The target is the class IV adenylate cyclase of Ignisphaera aggregans.

Target sequence: MAIEYEAKVEVEDLDEIERRLRAIGAHIVDATEEEDIYIDLSPCIDMVSRDIALRIRIYRAATSDRGRYEVTYKGPRKTKDLKVRTEISVAIDDGHRLLEIFRELGFTKYITVYKRRKIYRYGVAKIFLDDVRDLGKFVEIEIENANSIEEFREMLAKILDTLNLPKQLISKSYLEMILEKHNPAPNR

Starting minibinder sequence: MKIILDQPYSNEKKGVDAFLLKNEETGKEFYKVLYYKREKGSMFQVGSKKFKTKKEMEKFVKEYLKSN

Predicted complex (target, then binder):
């Protein structure tokens, strides 16, 4: 059974990390731009208290000629031994028009998480260099095929050392970090 | 598409990622740039452009980085 493990750290200089990745023989897989628009359905639905989200993603990649759009419902995180929240995703042709539909319905409040991402591969690891607008710069490390959390920790530690990355991991999502920084219930 | 080569460029106000891309089905190669401006410490993408030759791509990159 293959389990993907992920870690996130905050960094000061993505260009330095990129130089180190190139020096150790990692190769770039893609460069992407992701604009995640989270629609606030209040006062009809209190999404924060229910721990749910509705996201329209606008995605562009260097390796693709066309932008892509996706709408996703994310259900509440289950606090017991649940690994997943319900996610329902639909590829769509035009996320801007879907946003317009919500605006015409009266849902004019939303939070946007914008990031620029470079994706490198180094062996079995994917290393994401994220420049997240209004939050800062981050490195995410995803390791496929780790046989245990302990193996993941060992492989992660080697990557952090090789790239001279911080060891303090961040467990929060970018949306959660934005909400904490900017007060999740803005009034106009 | 697959990235064959890439070259980043930047100055204090602008950035460019230049790529040589290959269509894996047809074998055709072309150049693509993503170009940016810096706002509040982050690079913000302004656009992208494709080129048939390296010289055309490099000319665009030089002109973009030189302009204000």
């Amino acid at each position: 059974m293959a389990i993907e493990y992920e870690a996130k750290v905050e960094v000061e200089d993505l260009d330095e990390i990129e130089r180190r990745l190139r020096a150790i023989g990692a190769h770039i897989v893609d460069a992407t731009e992701e604009e995640d628009i989270y629609i606030d359905l209040s006062p009809c639905i209190d999404m924060v208290s229910r721990d749910i989200a509705l996201r329209i993603r606008i995605y562009r990649a260097a390796t693709s000629d066309r932008g892509r759009y996706e709408v996703t419902y994310k259900g509440p995180r289950k606090t017991k031994d649940l690994k997943v929240r319900t996610e329902i995703s639909v590829a769509i042709d035009d996320g801007h028009r879907l946003l317009e539909i919500f605006r015409e319905l009266g849902f004019t409040k939303y939070i946007t998480v914008y990031k620029r991402r470079k994706i490198y591969r180094y062996g079995v690891a994917k290393i994401f260099l994220d420049d997240v607008r209004d939050l800062g710069k981050f490195v995410e490390i995803e390791i496929e095929n780790a046989n245990s959390i302990e193996e993941f920790r060992e492989m992660l530690a080697k990557i952090l050392d090789t790239l001279n990355l911080p060891k303090q991991l961040i467990s929060k999502s970018y949306l959660e970090m934005i909400l904490e920084k900017h007060n999740p219930a803005p009034n106009r | 598409m697959k990235i064959i080569l890439d070259q980043p460029y930047s100055n204090e106000k602008k950035g460019v990622d230049a790529f040589l891309l290959k269509n894996e089905e047809t074998g055709k190669e072309f150049y693509k740039v993503l170009y940016y401006k810096r706002e509040k410490g982050s690079m913000f993408q302004v656009g992208s452009k494709k080129f048939k030759t390296k010289k055309e791509m490099e000319k665009f990159v030089k002109e973009y980085l030189k302009s204000n």

All structures and binding effects described here are computed predictions, not measurements.

What happens when I3E is made in the first strand of the starting binder, the initial template?

Prediction: The swap is predicted to be strongly deleterious, so the template stays unchanged. Binder Ile3 rests against target Ile28, Asp30 and Thr63. Of these, Glu3 keeps only Ile28, and it forms a salt bridge with target Arg22, while the pose shifts and binder Asp6 loses its own bridge to that arginine. The site probably suits a nonpolar side chain better.

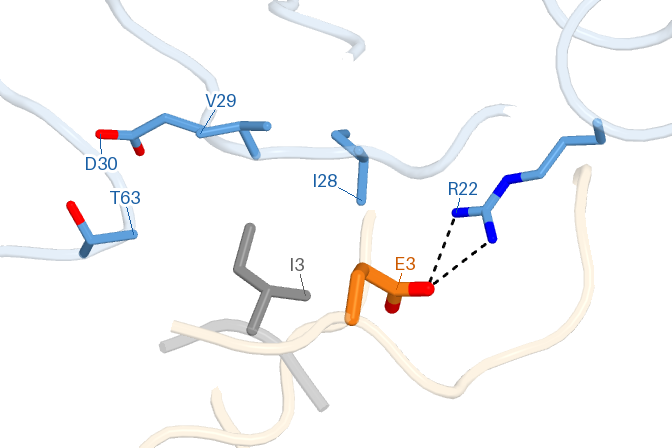
I3E, with the old side chain in gray, the new one in orange, and target Arg22, Ile28, Asp30 and Thr63 in blue. Here and below, any dashes link polar atoms that lie close in one sampled model; the discussion ignores those that don't recur across predictions.

How does M43D, in the fourth strand, affect binding?

Prediction: M43D is predicted to be beneficial, and this variant becomes the template. Binder Met43 leans on target Arg116, and Asp43 adds a salt bridge to it. The backbone hydrogen bond to target Asp131 survives, although two negative charges now lie close together. Elsewhere, binder Pro8 meets target Arg22 and binder Arg38 pairs with target Asp15. A short polar side chain seems to suit this charged patch.

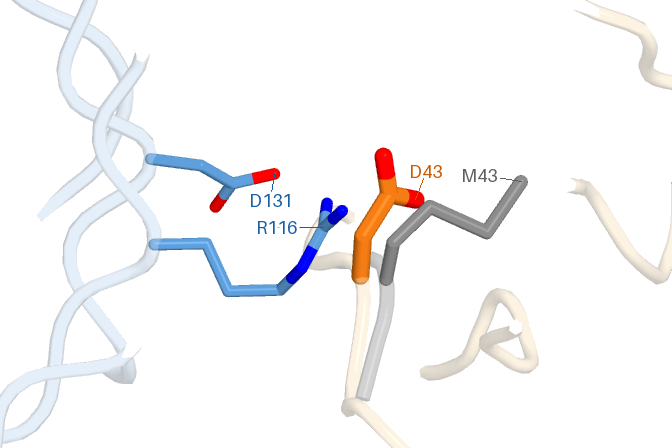
M43D beside target Arg116 and Asp131.

What if D43N turns that acid into an amide?

Prediction: The effect is predicted to be neutral, and the template keeps Asp43. Binder Asn43 only grazes target Arg116 and Asp131, while binder Ser42 gains a hydrogen bond to target Lys137. The salt bridge therefore appears dispensable, and small size and polarity may matter more than charge.

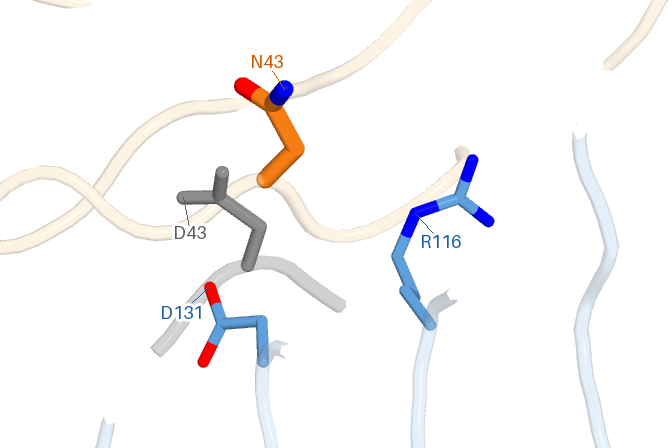
D43N with target Arg116 and Asp131.

How does D17N+L34R+Q45H, spanning the second to fourth strands, compare with the template?

Prediction: This variant is predicted to be strongly deleterious. Binder Asp17 forms salt bridges with target Arg116 and Lys118, and uncharged Asn17 loses both. Binder Arg34 trades leucine's contact with target Ala62 for hydrogen bonds to the backbone of target Ala31 and Arg60, while His45 preserves glutamine's contacts with target Glu33. The lost bridges are a plausible cause, but no swap is isolated.

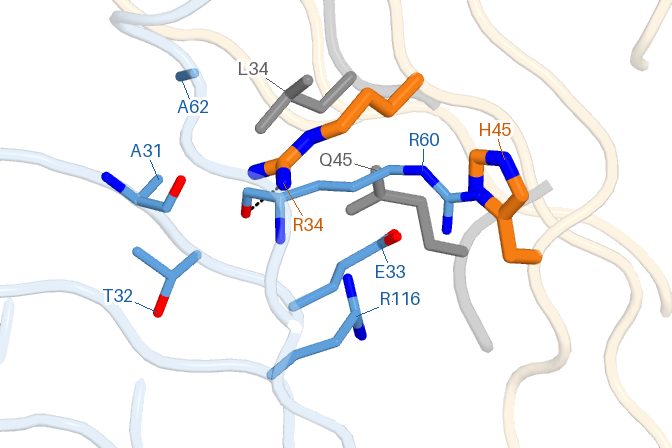
L34R+Q45H among target Ala31, Glu33, Arg60 and Ala62.

What follows from P8Q+D43N+F44D, in the first and fourth strands?

Prediction: A strongly deleterious effect is predicted. At binder position 8, proline's contact with target Arg22 gives way to a hydrogen bond with target Glu18. Binder Asn43 hydrogen-bonds to target Asp131, and Asp44 forms a salt bridge with target Arg133, where the phenyl ring lay. Since D43N alone is neutral, suspicion falls on losing Pro8 or Phe44, or on the combination.

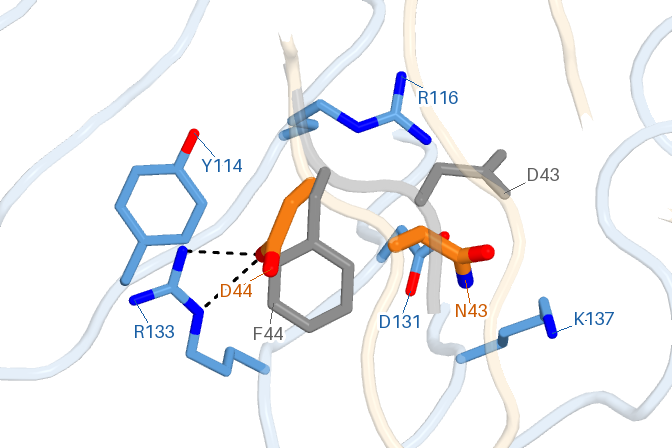
D43N+F44D near target Arg116, Asp131 and Arg133.

What does L21I+K32Q+G41A do, altering the middle strands and a loop?

Prediction: Together the swaps are predicted to be strongly deleterious. Binder Lys32 hydrogen-bonds to the backbone of target Ala62 and Ser64, whereas the shorter Gln32 keeps only the Ala62 bond. Binder Ile21 gains contact with target Thr63, but Ala41 loses glycine's backbone hydrogen bond to target Lys137. The binder shifts, and its Met1, Phe19 and Leu34 lose contacts with the target loop around Ala62, which may contribute.

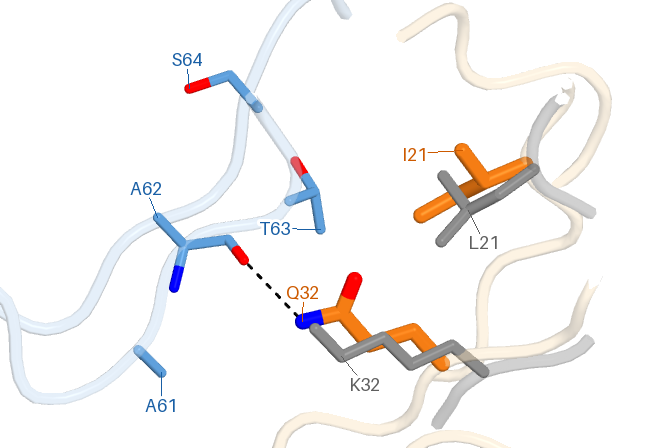
L21I+K32Q beside target Ala61, Ala62, Thr63 and Ser64.

How does an aromatic ring in the fourth strand fare, with D43F?

Prediction: It is predicted to be deleterious. Binder Phe43 lies against target Arg116 but has neither aspartate's salt bridge nor its backbone hydrogen bond to target Asp131. Binder Arg38 also parts from target Asp15. A bulky nonpolar ring seems a poor match for these charged surroundings.

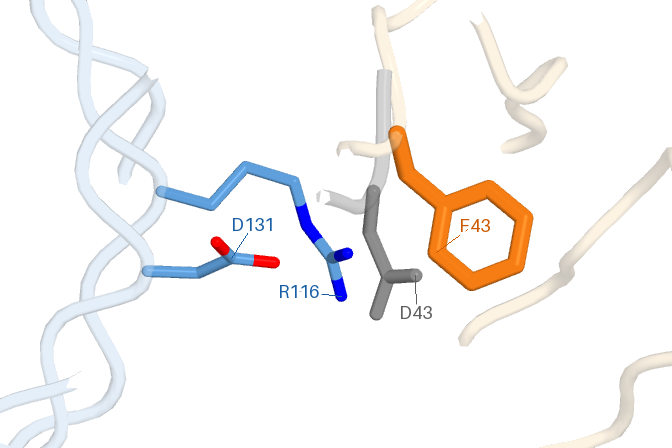
D43F with target Arg116 and Asp131.

What is the effect of M1R at the binder's N-terminus?

Prediction: M1R is predicted to be deleterious. Binder Met1 nestles against target Thr63 and Asp65, and Arg1 keeps the Thr63 contact while forming a salt bridge with Asp65. These contacts look favorable and do not explain the outcome.

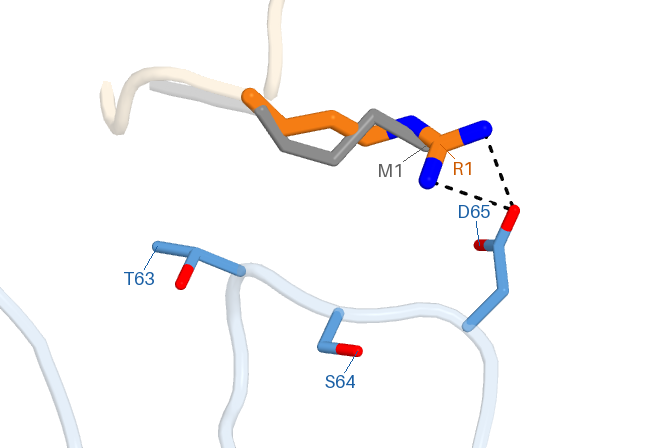
M1R next to target Thr63, Ser64 and Asp65.

What comes of D6G+Y36F+G41E, in the first strand, third strand and following loop?

Prediction: The combination is predicted to be beneficial, and all three swaps enter the template. Binder Asp6 pairs with target Arg22 but sits near the like-charged target Glu18. Gly6 removes that charge and hydrogen-bonds to Arg22 through its backbone. Nearby, binder Gln7 gains a hydrogen bond to Arg22 and binder Pro8 settles against Glu18. Binder Phe36 retains the contact with target Arg116, and Glu41 the backbone bond to target Lys137. Relief of repulsion may help, though no swap can be credited alone.

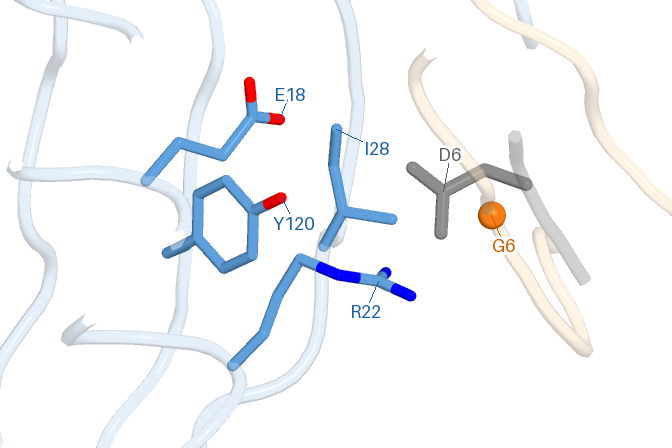
D6G with target Glu18, Arg22, Ile28 and Tyr120.

How does F36E+D43E+F44N, in the third and fourth strands, change binding?

Prediction: The change is predicted to be strongly deleterious. Binder Glu36 replaces a ring contact with a salt bridge to target Arg116, but binder Asp17 loses its bridge there. The longer Glu43 turns from Arg116 to target Arg133, which Asn44, unlike Phe44, no longer contacts steadily. The new charge pairs apparently displace existing interactions instead of adding to them.

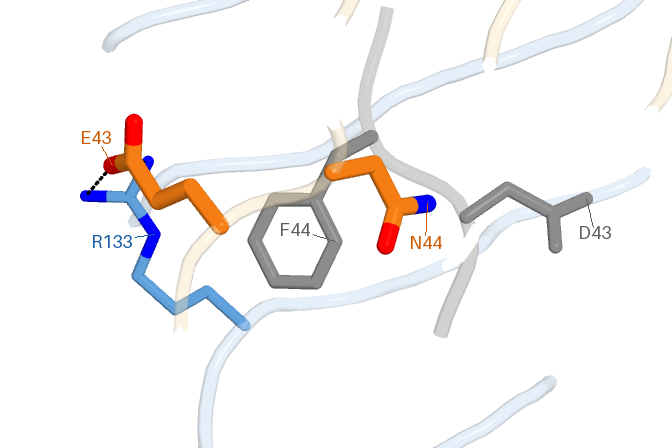
D43E+F44N near target Arg133, with the old binder laid onto the new pose.

Does the loop swap E41Q alter binding?

Prediction: It is predicted to be neutral, and Glu41 stays. Both binder residues hydrogen-bond to target Lys137 through the backbone, which probably explains why the side chain's charge matters little.

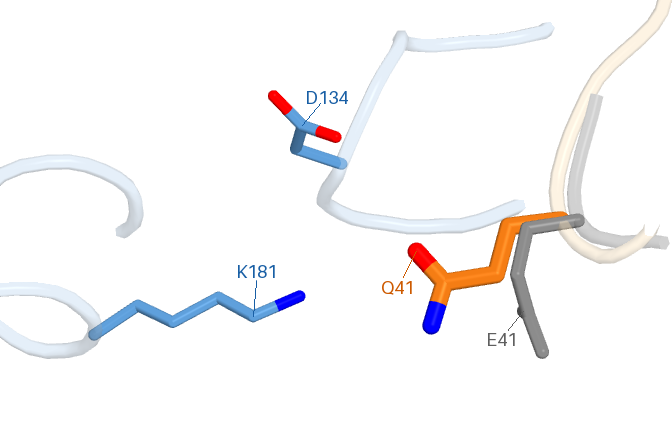
E41Q with target Asp134 and Lys181.

What happens with F19L+F36D+F44M, which replaces phenylalanines in three strands?

Prediction: This variant is predicted to be strongly deleterious. In the template, binder Phe19 covers target Ile28, Ala31 and Ala62, while Phe36 and Phe44 lie against target Arg116 and Arg133, respectively. The variant cannot be placed reliably on the target, so its contacts are unknown. The rings may collectively provide broad surfaces that seat the binder.

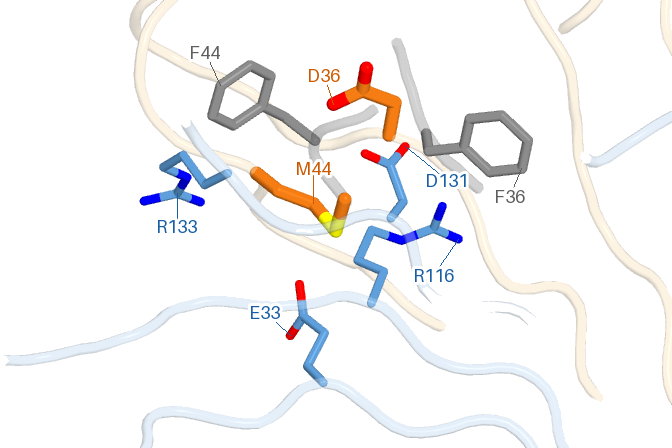
F36D+F44M laid onto the template's pose, near target Glu33, Arg116, Asp131 and Arg133.

How do the nonpolar strand swaps P8V+F36L+D43F fare?

Prediction: They are predicted to be strongly deleterious as a set. Binder Val8 loses proline's contacts with target Glu18 and Arg22, and Leu36 leaves target Arg116. The binder adopts a different pose, with Phe43 against another patch that includes target Ile37, Leu99 and Tyr110. That hydrophobic contact seems not to compensate for disrupting the original interface.

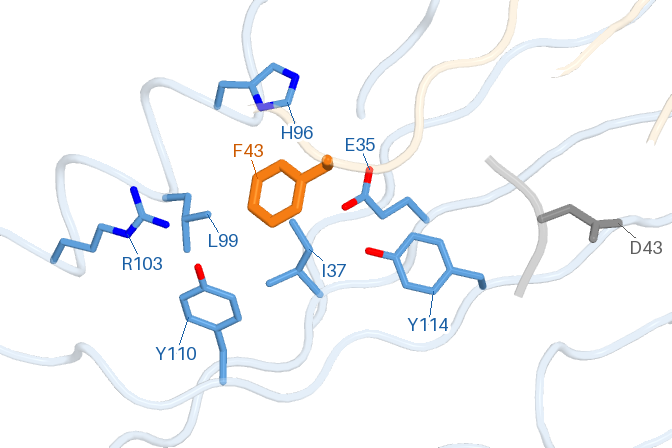
D43F among target Glu35, Ile37, His96, Leu99 and Tyr110, with the old binder laid onto the new pose.

What does F36R+R38S+E41F do in the third strand and adjoining loop?

Prediction: Its effect is predicted to be strongly deleterious. Binder Arg36 gives up the contact with target Arg116 and sits near target Arg133, another positive charge. Binder Ser38 loses the salt bridge to target Asp15, Phe41 loses the backbone bond to target Lys137, and the pose shifts. Repulsion and lost polar contacts may both contribute.

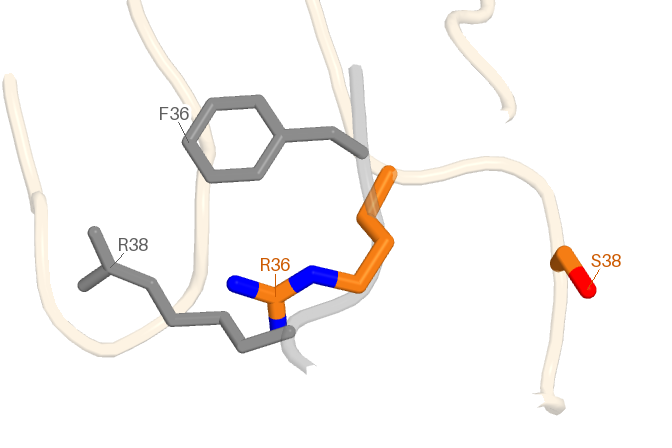
F36R+R38S, with the old binder laid onto the new pose and no target residue close enough to draw.

What results from G6W+E41N+Q45D, in the first strand, a loop and the fourth strand?

Prediction: The variant is predicted to be strongly deleterious. Binder Trp6 spreads over target Glu18, Arg22, Ile28 and Lys118, while binder Gln7 and Pro8 lose their hold on the target helix. Asn41 keeps the backbone bond to target Lys137. Binder Asp45 pairs with target Arg60 but brings negative charge to target Glu33, where glutamine was uncharged. Crowding at position 6 and repulsion at 45 are both possible causes.

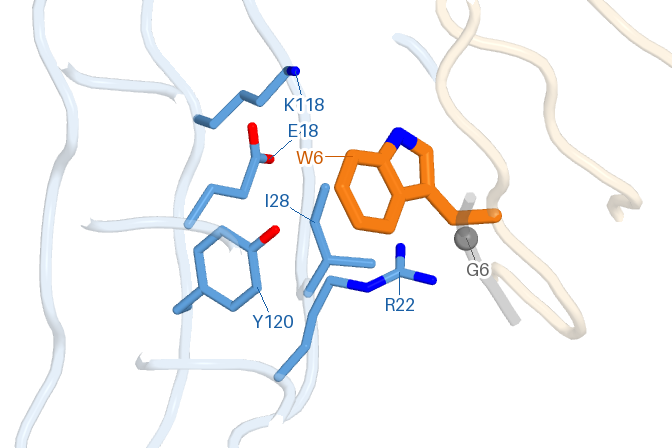
G6W among target Glu18, Arg22, Ile28 and Lys118.

How does D43Y, in the fourth strand, compare with the template?

Prediction: Tyrosine here is predicted to be strongly deleterious. Binder Tyr43 keeps the backbone bond to target Asp131 and touches target Arg116 without a salt bridge. As with D43F, binder Arg38 loses its pairing with target Asp15, again suggesting that a large ring at position 43 disturbs the wider interface.

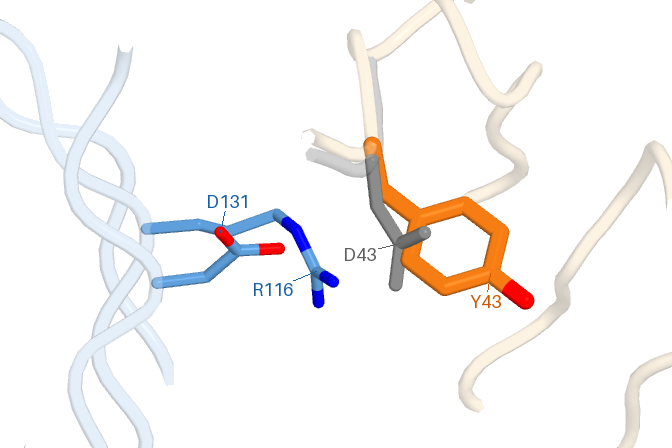
D43Y beside target Arg116 and Asp131.

What is the effect of S42N, in the loop before the fourth strand?

Prediction: S42N is predicted to be neutral and is not carried forward. Binder Ser42 only brushes the target, whereas Asn42 hydrogen-bonds to target Asp131 and the backbone of target Val132 and Asp134. Binder Glu41, however, loses its bond to target Lys137, so gains and losses may cancel.

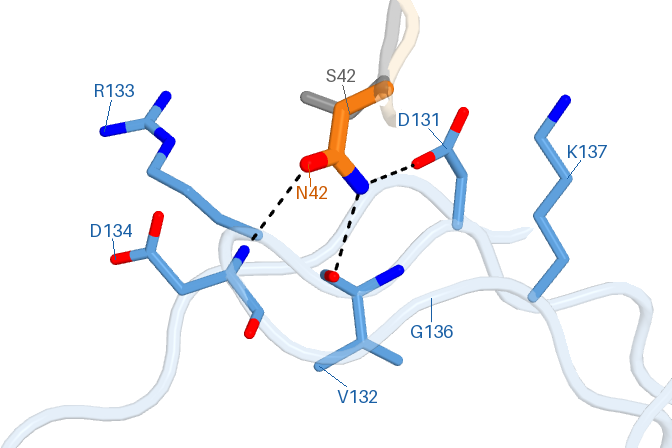
S42N with target Asp131, Val132, Arg133, Asp134 and Lys137.

What happens with S10Y+F36Y+R38K, in the first and third strands?

Prediction: The trio is predicted to be deleterious. Binder Tyr10 reaches further than serine, resting on target Asp15 and hydrogen-bonding to target Arg19. Tyr36 still contacts target Arg116, and Lys38 still pairs with Asp15. Binder Phe44 loses contact with target Arg133, which may matter, but the contacts offer no clear explanation.

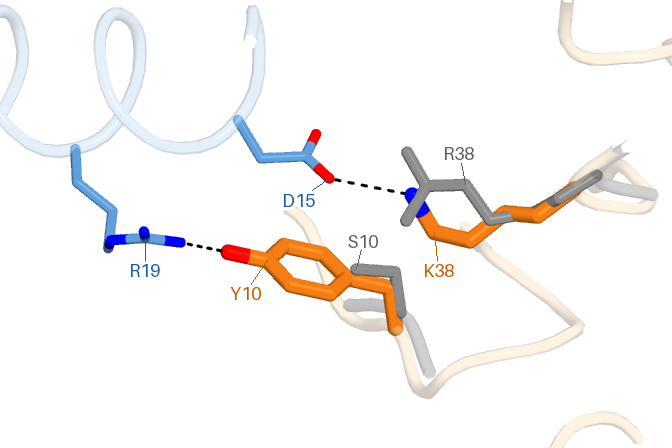
S10Y+R38K near target Asp15 and Arg19.

The best design overall is D6G+Y36F+G41E+M43D. Relative to the start, these swaps together are predicted to be strongly beneficial, and the interface is modelled with confidence.

Final sequence: MKIILGQPYSNEKKGVDAFLLKNEETGKEFYKVLYFKREKESDFQVGSKKFKTKKEMEKFVKEYLKSN

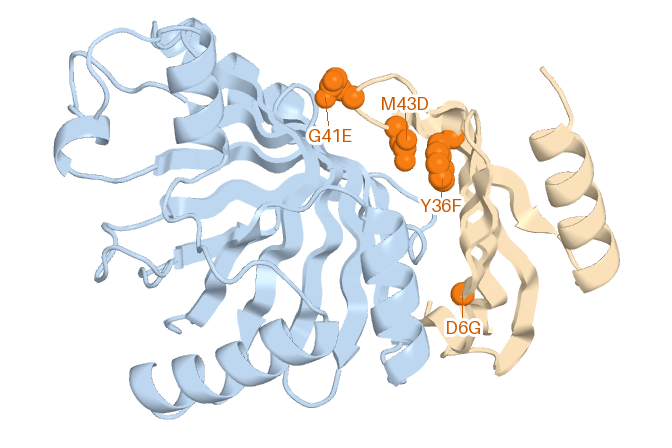
The final complex, with the target in pale blue, the binder in pale orange and the side chains that differ from the start as orange spheres.

For this target, the predictions favor a binder that meets the basic patch at target Arg116 and Lys118 with Asp17 and a short polar residue at position 43. Asp or Asn serves there, while Phe and Tyr are disfavored. They also favor keeping binder Ile3 and Phe19 against the target surface around Ile28 to Ala31 and Ala62 to Thr63, and aromatic rings at binder positions 36 and 44 against target Arg116 and Arg133. The evidence for Asp17 and these rings comes only from combined swaps.

Along the target helix, the favored design places binder Gly6, Gln7 and Pro8 by target Glu18 and Arg22, and binder Arg38 opposite target Asp15. Binder Met1 and Lys32 hold the target loop from Ala62 to Asp65. The binder's own loop allows some latitude, accepting Glu or Gln at 41 and Ser or Asn at 42. The predictions argue against Arg at position 1 and Glu at 3, and more broadly against trading an established nonpolar contact for a new salt bridge.